The target is the sigma-24 subunit of RNA polymerase from Bacteroidota, a member of the ECF subfamily of sigma factors, which direct the polymerase to particular promoters. The site is mostly helical and has two parts: an N-terminal face where aromatic and aliphatic side chains lie among charged ones, and a largely hydrophobic surface in the C-terminal half.

Target sequence: MENHNLADILKGCRRKERAAQKELYRQFYGYAMSVSLRYCDNEDEAIEVANDAFLKVFLNIQRYDADLPFKPWFRRILINTAINHIKKKQKLKISTLMDTEYNIPDTEEILARLGFQELMALVRSLSTAYRTVFNLYVLDGFTHEEISQELGISVGTSKSNLSKARERLRQLIIQQMQQ

The binder is a 64-residue miniprotein with two helices.

Starting sequence: DDEDEGYPDEEREYRKTIREFAKEDGEEALEEGRANLPDENSPFYIYNRDASRRFILGLPPRKQ

The two are predicted to dock like this:
Amino acid sequence: MENHNLADILKGCRRKERAAQKELYRQFYGYAMSVSLRYCDNEDEAIEVANDAFLKVFLNIQRYDADLPFKPWFRRILINTAINHIKKKQKLKISTLMDTEYNIPDTEEILARLGFQELMALVRSLSTAYRTVFNLYVLDGFTHEEISQELGISVGTSKSNLSKARERLRQLIIQQMQQ
Amino acid sequence: DDEDEGYPDEEREYRKTIREFAKEDGEEALEEGRANLPDENSPFYIYNRDASRRFILGLPPRKQ
């Protein structure tokens, strides 16, 4: 629930007031980490992305339209920061997997037992390329055309990476349920 | 060495501020941040979990 306190915090951030900046950091750190952890290999990397995103918030707070919700604006900054971080560390590359298809008896029942954190652990185990396209398309609502532009890959590559991400996740679910 | 060398003055100031926030609160701020993550039953996690499940099953998104 957004209240008067957030509006005052953002106003203070526009004035470079340290107390307001600290309060924004503390209030939104958990949210920032929840987004960053989906894209990153480990916690240290996610912390770096989250802190870089706060830097961008402070640098760009004058451009934020206060008539619009803060969280969606911040979320876009977080996602863009994560993408840039991934690009700087190494080029995204198409991972090729052997064509392996499994019939999963009652896959819906197996999936119904998995919580969000268990599913995200499987996603974090994917290659960077598969994980990134999964996050952008499935969780963050990007189209293949937008993913193509953001990652510098073809639409076909975006679709292929997504298809392979699905196949790999199905394999991981089977493995986890069998042992 | 100044780890912020090469950045504009305003950006260097904010980088220092963020490092100070992390240092001033230290481990407590990191733990508080982790403790404030949405739980499994929050609408945010429920939406993301359901979207992930539908994708894995090969089902279309719930919306259009």

Every structure and outcome here is computed rather than measured, and "the score" is a prediction model's rating of the interface.

At the start, binder helix 1 lies along the N-terminal face. Its Tyr14, Ile18 and Phe21 gather around target Phe58, while its Glu20, Glu24 and Asp25 form salt bridges with a basic patch made of target Arg18, Lys22 and Arg26. Helix 2 covers the other surface, with binder Tyr45, Asn48 and Arg49 against target Phe116, and binder Phe55, Ile56 and Leu57 among hydrophobic target residues such as Leu111, Phe134 and Leu169. Each design is made from the running best, initially this sequence, and compared with it. Mutations always refer to the binder.

Arg15Trp + Phe21Leu is far inferior by the score. Both positions are in helix 1, where Arg15 rests against target Leu55 and the Phe21 ring lies among target Arg18, Gln21, Lys22, Tyr25 and Phe58. The mutant cannot be placed on the target with confidence, so there are no new contacts to read. Leucine may fill the ring's space poorly, or tryptophan may be too bulky at position 15, but the two effects cannot be separated. The starting sequence remains the running best.

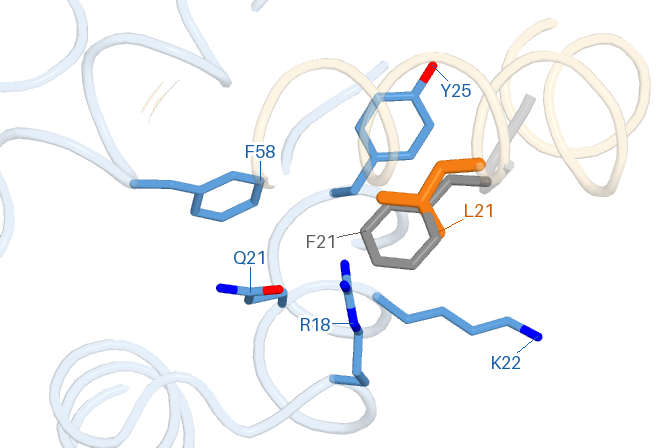
Phe21Leu, with the old side chain in gray, the new one in orange, and target Arg18, Gln21, Lys22, Tyr25 and Phe58 in blue. Each close-up shows one of several predicted models, with close polar atoms joined by dashes; the discussion ignores those that don't recur across predictions.

Asn48His, in helix 2, leaves the score about level. Asparagine touches target Phe116 and Leu139, and histidine touches the same pair. Both side chains end in a flat polar group, which may explain why one can stand in for the other. Asn48 stays.

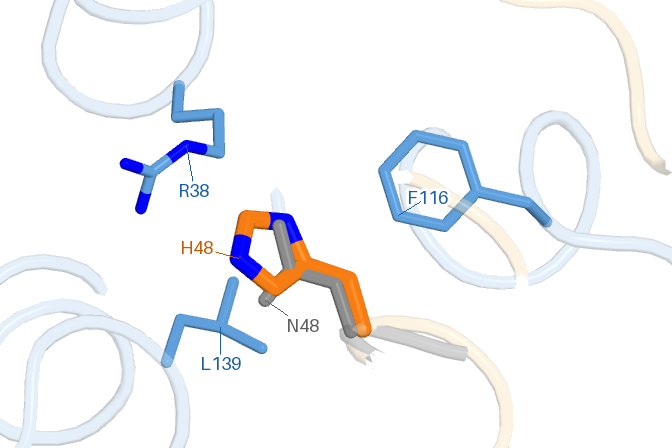
Asn48His beside target Arg38, Phe116 and Leu139.

Tyr45Ala is superior by the score. This helix 2 position faces target Phe116, and the alanine methyl keeps that contact without the ring. Nearby, binder Phe44 now reaches Phe116 too, and binder Tyr47 settles against target Leu139 and hydrogen bonds to its backbone, although binder Glu11 loses target Leu55. A plausible reading is that the smaller side chain lets its neighbors sit closer to the target. This design becomes the running best.

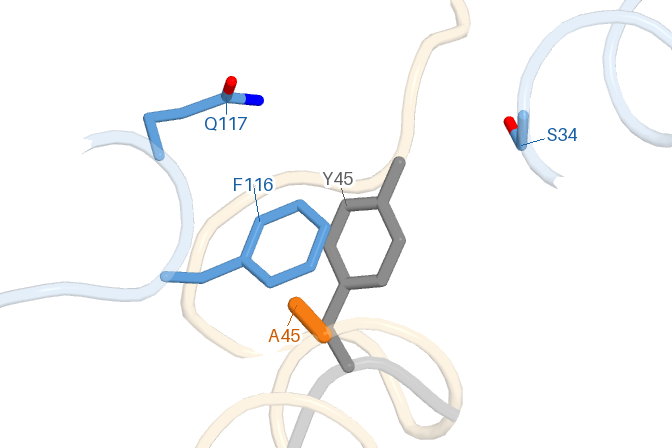
Tyr45Ala with target Ser34, Phe116 and Gln117.

With Tyr14Phe the score is essentially unchanged. In helix 1, tyrosine lies against target Phe58 and Leu59. Phenylalanine keeps both and adds target Lys16, while binder Leu30 loses target Ile47. The hydroxyl appears to contribute little, and the mutation is not carried forward.

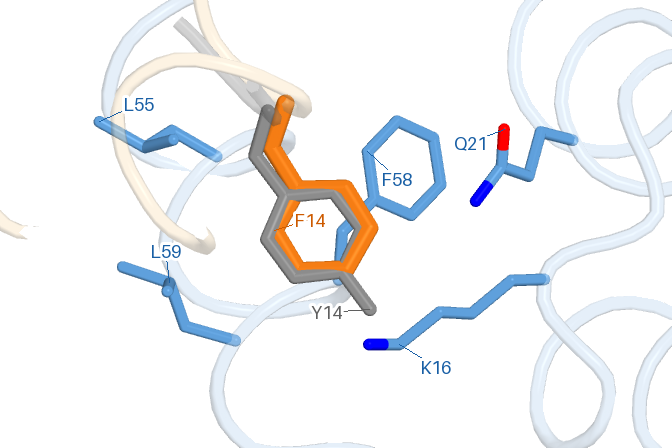
Tyr14Phe among target Lys16, Gln21, Leu55, Phe58 and Leu59.

Ala45Gly gives a design that is inferior by the score. Without the methyl, position 45 only grazes target Phe116. Three other contacts also go: binder Leu30 with target Ile47, binder Glu40 with target Gly115, and binder Phe44 with target Ser34. Alanine thus outranks both tyrosine and glycine, probably because it offers some nonpolar surface without crowding and supports a helix better than flexible glycine does. Ala45 is retained.

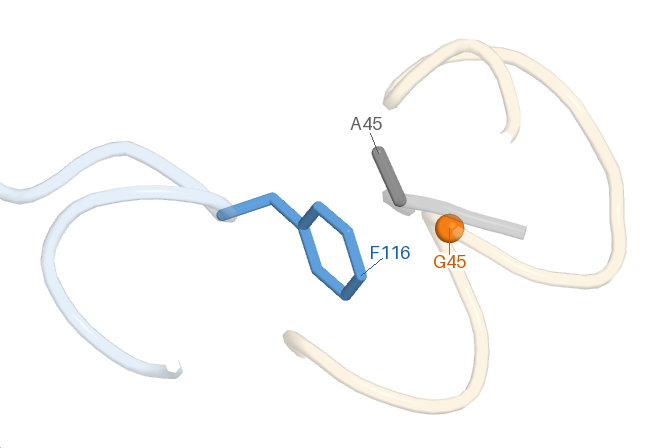
Ala45Gly next to target Phe116.

By the score, Asp4Glu + Arg49Lys is inferior to the running best. Position 4, in a loop, has no lasting contact with the target as either acid. Arg49 in helix 2 lies across target Gly115, Phe116 and Leu119, whereas lysine holds none of them, and the binder shifts. Binder Glu40 loses its hold on target Gly115 and Phe116, and binder Pro43 moves against Phe116. Target Glu108 gains a salt bridge with binder Arg54 but also has the like charge of binder Asp50 close by. Losing arginine's broad guanidinium group is the likelier cause, though the pair does not isolate it. Neither mutation is kept.

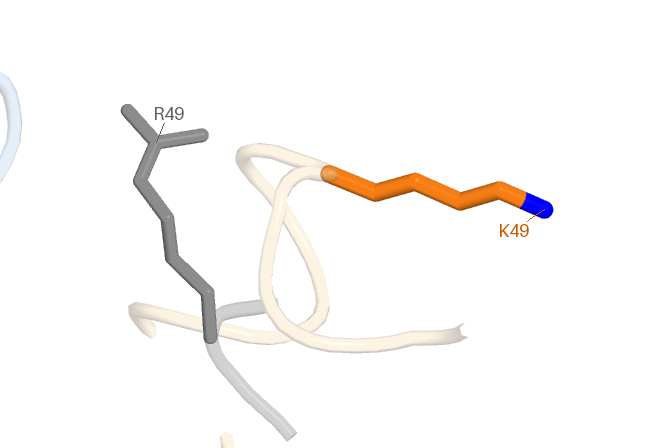
Arg49Lys, with the old binder overlaid on the new pose and no target residue near enough to draw.

Ala22Lys, in helix 1, scores on a par with the running best. Alanine only brushes target Tyr25 and Asn51. Lysine brushes these and target Ile47, while binder Leu30 loses its contact with Ile47. There seems to be room for a long side chain, but the charge finds no partner, and alanine stays.

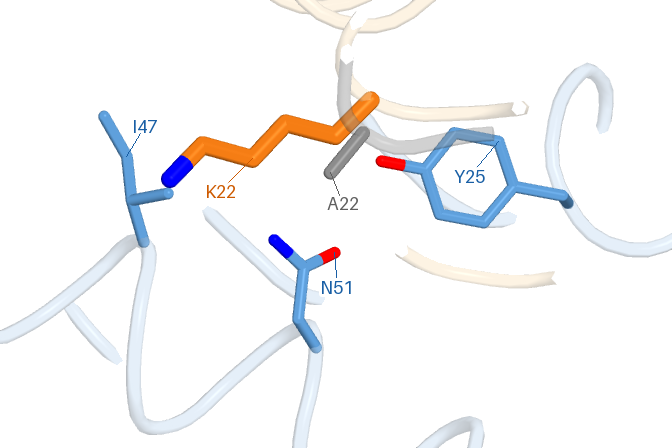
Ala22Lys near target Tyr25, Ile47 and Asn51.

Glu40Gln makes no appreciable difference to the score. From the loop between the helices, glutamate touches target Gly115 and Phe116 and hydrogen bonds to the backbone of target Phe116 and Gln117. Glutamine keeps the bond to Phe116 and lies against both Phe116 and Gln117. An amide can also bond to backbone, so the charge appears dispensable. The running best keeps Glu40.

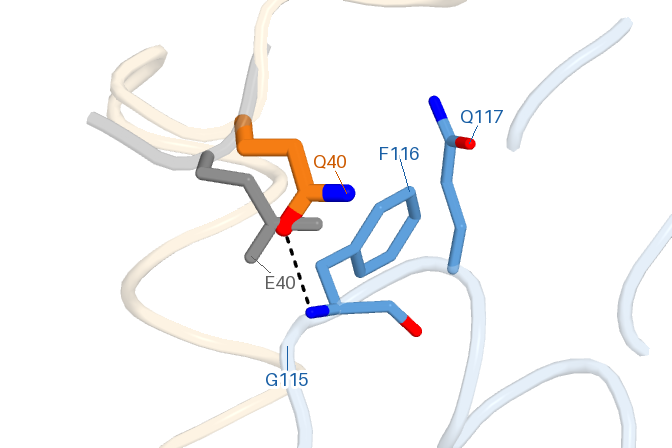
Glu40Gln alongside target Gly115, Phe116 and Gln117.

The design carrying Phe21Trp + Asn48Arg is inferior by the score. Tryptophan meets the same target residues as phenylalanine. In the running best, Asn48 hydrogen bonds to target Arg38 and touches target Phe116 and Leu139. Arginine keeps the latter two, bonds to the Leu139 backbone and forms a salt bridge with target Asp140, but it gives up the Arg38 bond and brings positive charge near target Arg38 and Arg75. Binder Glu10, Glu11 and Tyr14 gain contacts, while binder Leu30 and Phe44 lose some and binder Glu20 loses its salt bridge to target Arg18. Charge repulsion or the bulkier ring could outweigh the gains, and both mutations are set aside.

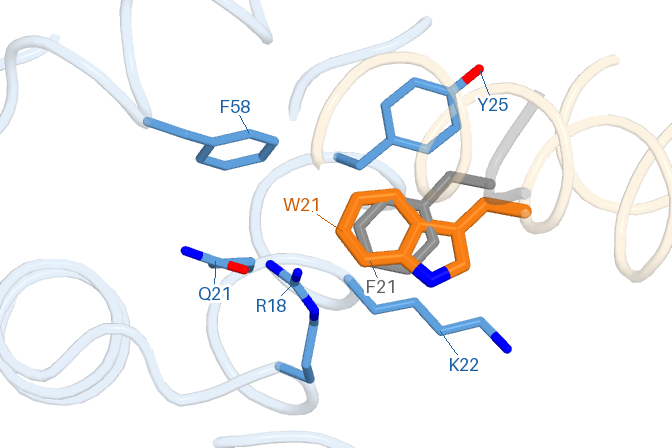
Phe21Trp among target Arg18, Gln21, Lys22, Tyr25 and Phe58.

Tyr14Gln is neither superior nor inferior by the score. Glutamine gives up the ring's contact with target Phe58, stays against target Leu59 and hydrogen bonds to target Gln21. The polar bond may compensate for the lost aromatic contact. Tyr14 remains.

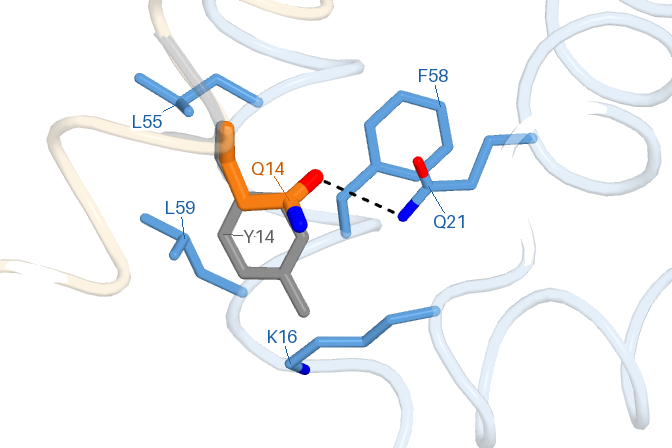
Tyr14Gln with target Lys16, Gln21, Leu55, Phe58 and Leu59.

Ser52His, in helix 2, is inferior by the score. Serine sits just within reach of target Met120, Phe134, Val138 and Leu139, whereas histidine presses against target Leu119, Phe134 and Leu139. Binder Phe55 gains target Leu169, but binder Tyr47 no longer rests on Leu139, and hydrogen bonds disappear from binder Asn48 to target Arg38 and from the binder Ile56 backbone to target Arg166. A larger polar ring in this hydrophobic space probably disturbs the seating of the helix, so more contact at one position can cost contact along its length. Serine is kept.

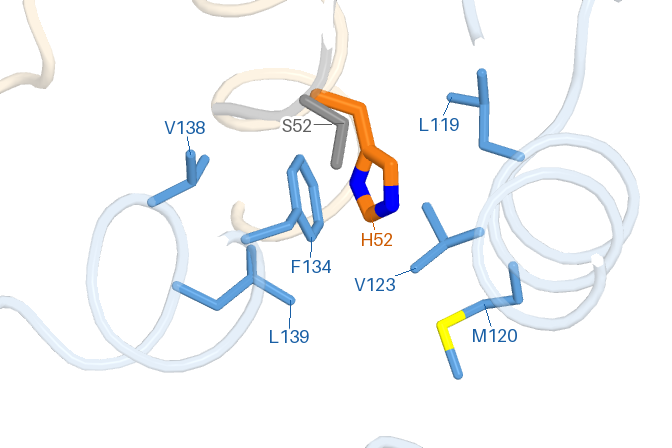
Ser52His with target Leu119, Met120, Val123, Phe134, Val138 and Leu139.

With Arg53Lys, the score holds roughly steady. In the running best, this helix 2 arginine leans on target Leu111. Lysine does too, and it also reaches target Leu119 and hydrogen bonds to the backbone of target Leu111 and Leu114. The added contacts bring no predicted advantage, so either long basic residue seems to serve, and Arg53 stays.

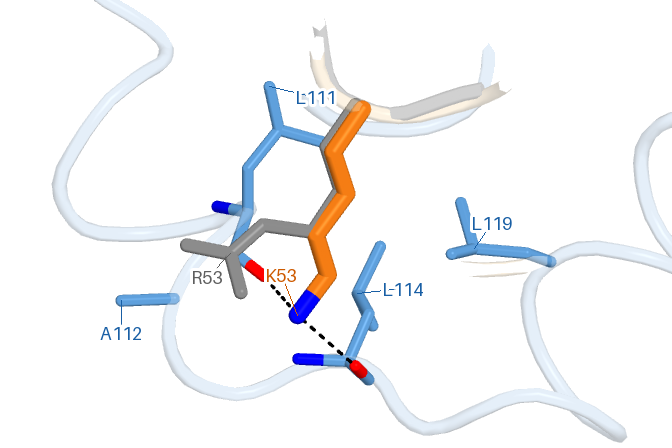
Arg53Lys beside target Leu111, Ala112, Leu114 and Leu119.

Tyr14Leu is comparable to the running best by the score. Leucine keeps target Phe58 and Leu59 and adds target Leu55, while binder Glu10 and Thr17 pick up target Leu59 and Arg18, respectively. Since tyrosine, phenylalanine, glutamine and leucine all fare alike, position 14 appears not to need a ring. The running best is unchanged.

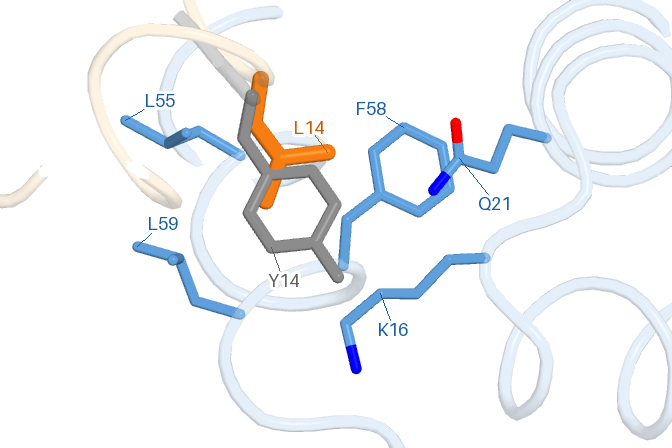
Tyr14Leu among target Lys16, Gln21, Leu55, Phe58 and Leu59.

Ala29Leu, in helix 1, is superior by the score. The binder's alanine touches only the target's Tyr29, while leucine spans both that ring and target Arg26. The longer nonpolar side chain probably covers more of the aromatic surface along with the aliphatic stem of the arginine. Ala29Leu joins Tyr45Ala in the running best.

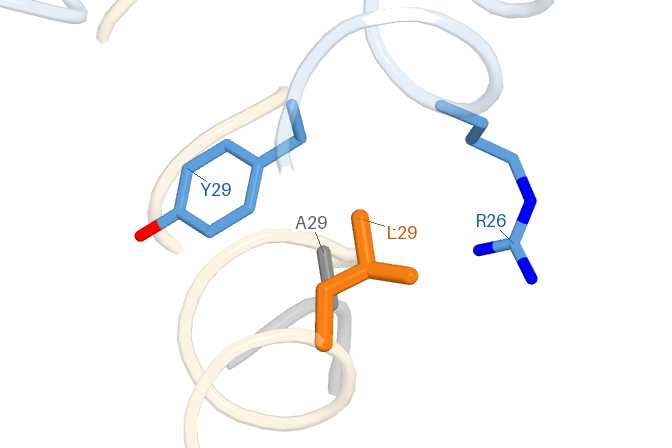
Ala29Leu against target Arg26 and Tyr29.

Tyr47Ile is about level with the running best by the score. In helix 2, tyrosine touches target Leu139 and hydrogen bonds to its backbone, whereas isoleucine makes no persistent contact. The backbone bond from binder Ile56 to target Arg166 is also lost. These contacts appear dispensable, and the mutation is not kept.

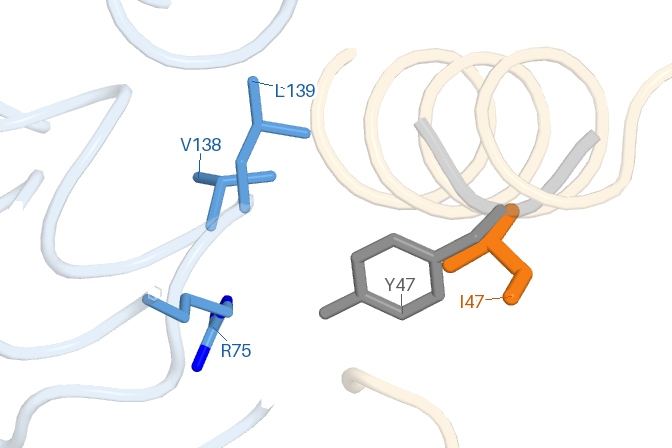
Tyr47Ile near target Arg75, Val138 and Leu139.

Asp9Pro + Pro38Arg is far superior by the score. Direct contacts do not explain this: position 9, early in helix 1, makes no stable contact before or after, and position 38, near the far end, only skims target Gln117 as either residue. The neighboring binder Leu37, however, now lies against target Ser34 and Phe116 and makes a backbone hydrogen bond to Gln117, while binder Phe44 loses target Tyr31 and Val35. Proline generally suits the beginning of a helix and disrupts its later turns, so either mutation might improve the shape of helix 1. Neither can be credited alone, and both are carried forward into the running best.

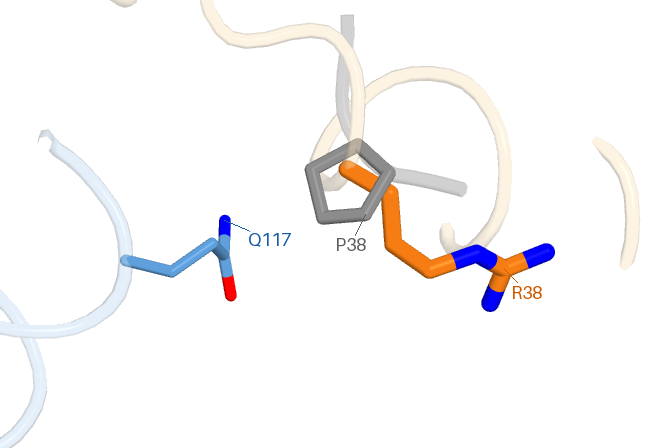
Pro38Arg next to target Gln117.

The best design overall carries Asp9Pro + Ala29Leu + Pro38Arg + Tyr45Ala. It is far superior to the start by the score, and its interface is predicted with confidence.

Final sequence: DDEDEGYPPEEREYRKTIREFAKEDGEELLEEGRANLRDENSPFAIYNRDASRRFILGLPPRKQ

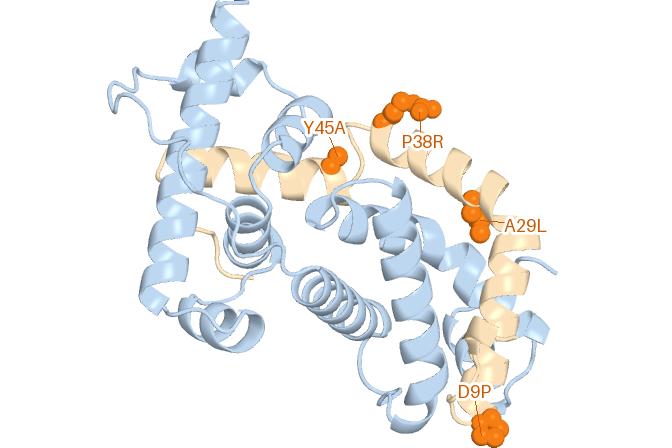
The final complex, with the target in pale blue, the binder in pale orange and the side chains that differ from the start as orange spheres.

The predictions favor a binder that engages both parts of the site. On helix 1, the modelled interface rests on hydrophobic Ile18 and Phe21 around target Phe58, with acids at binder positions 20, 24, 25 and 28 facing target Arg18, Lys22 and Arg26. Leucine is preferred to alanine at binder position 29, and proline at 9 together with arginine at 38 is strongly favored. On helix 2, the predictions favor alanine at 45 against target Phe116, small serine at 52, a compact polar residue at 48 and probably arginine at 49, while binder Phe55, Ile56 and Leu57, never varied here, cover the hydrophobic surface beyond. Binder positions 14, 22, 40, 47 and 53 tolerate the substitutions tried. The predictions argue against tyrosine or glycine at 45 and histidine at 52 and, with the caution due to paired mutations, against replacing Phe21 or Arg49, putting tryptophan at 15, or placing arginine at 48 beside the target's own arginines.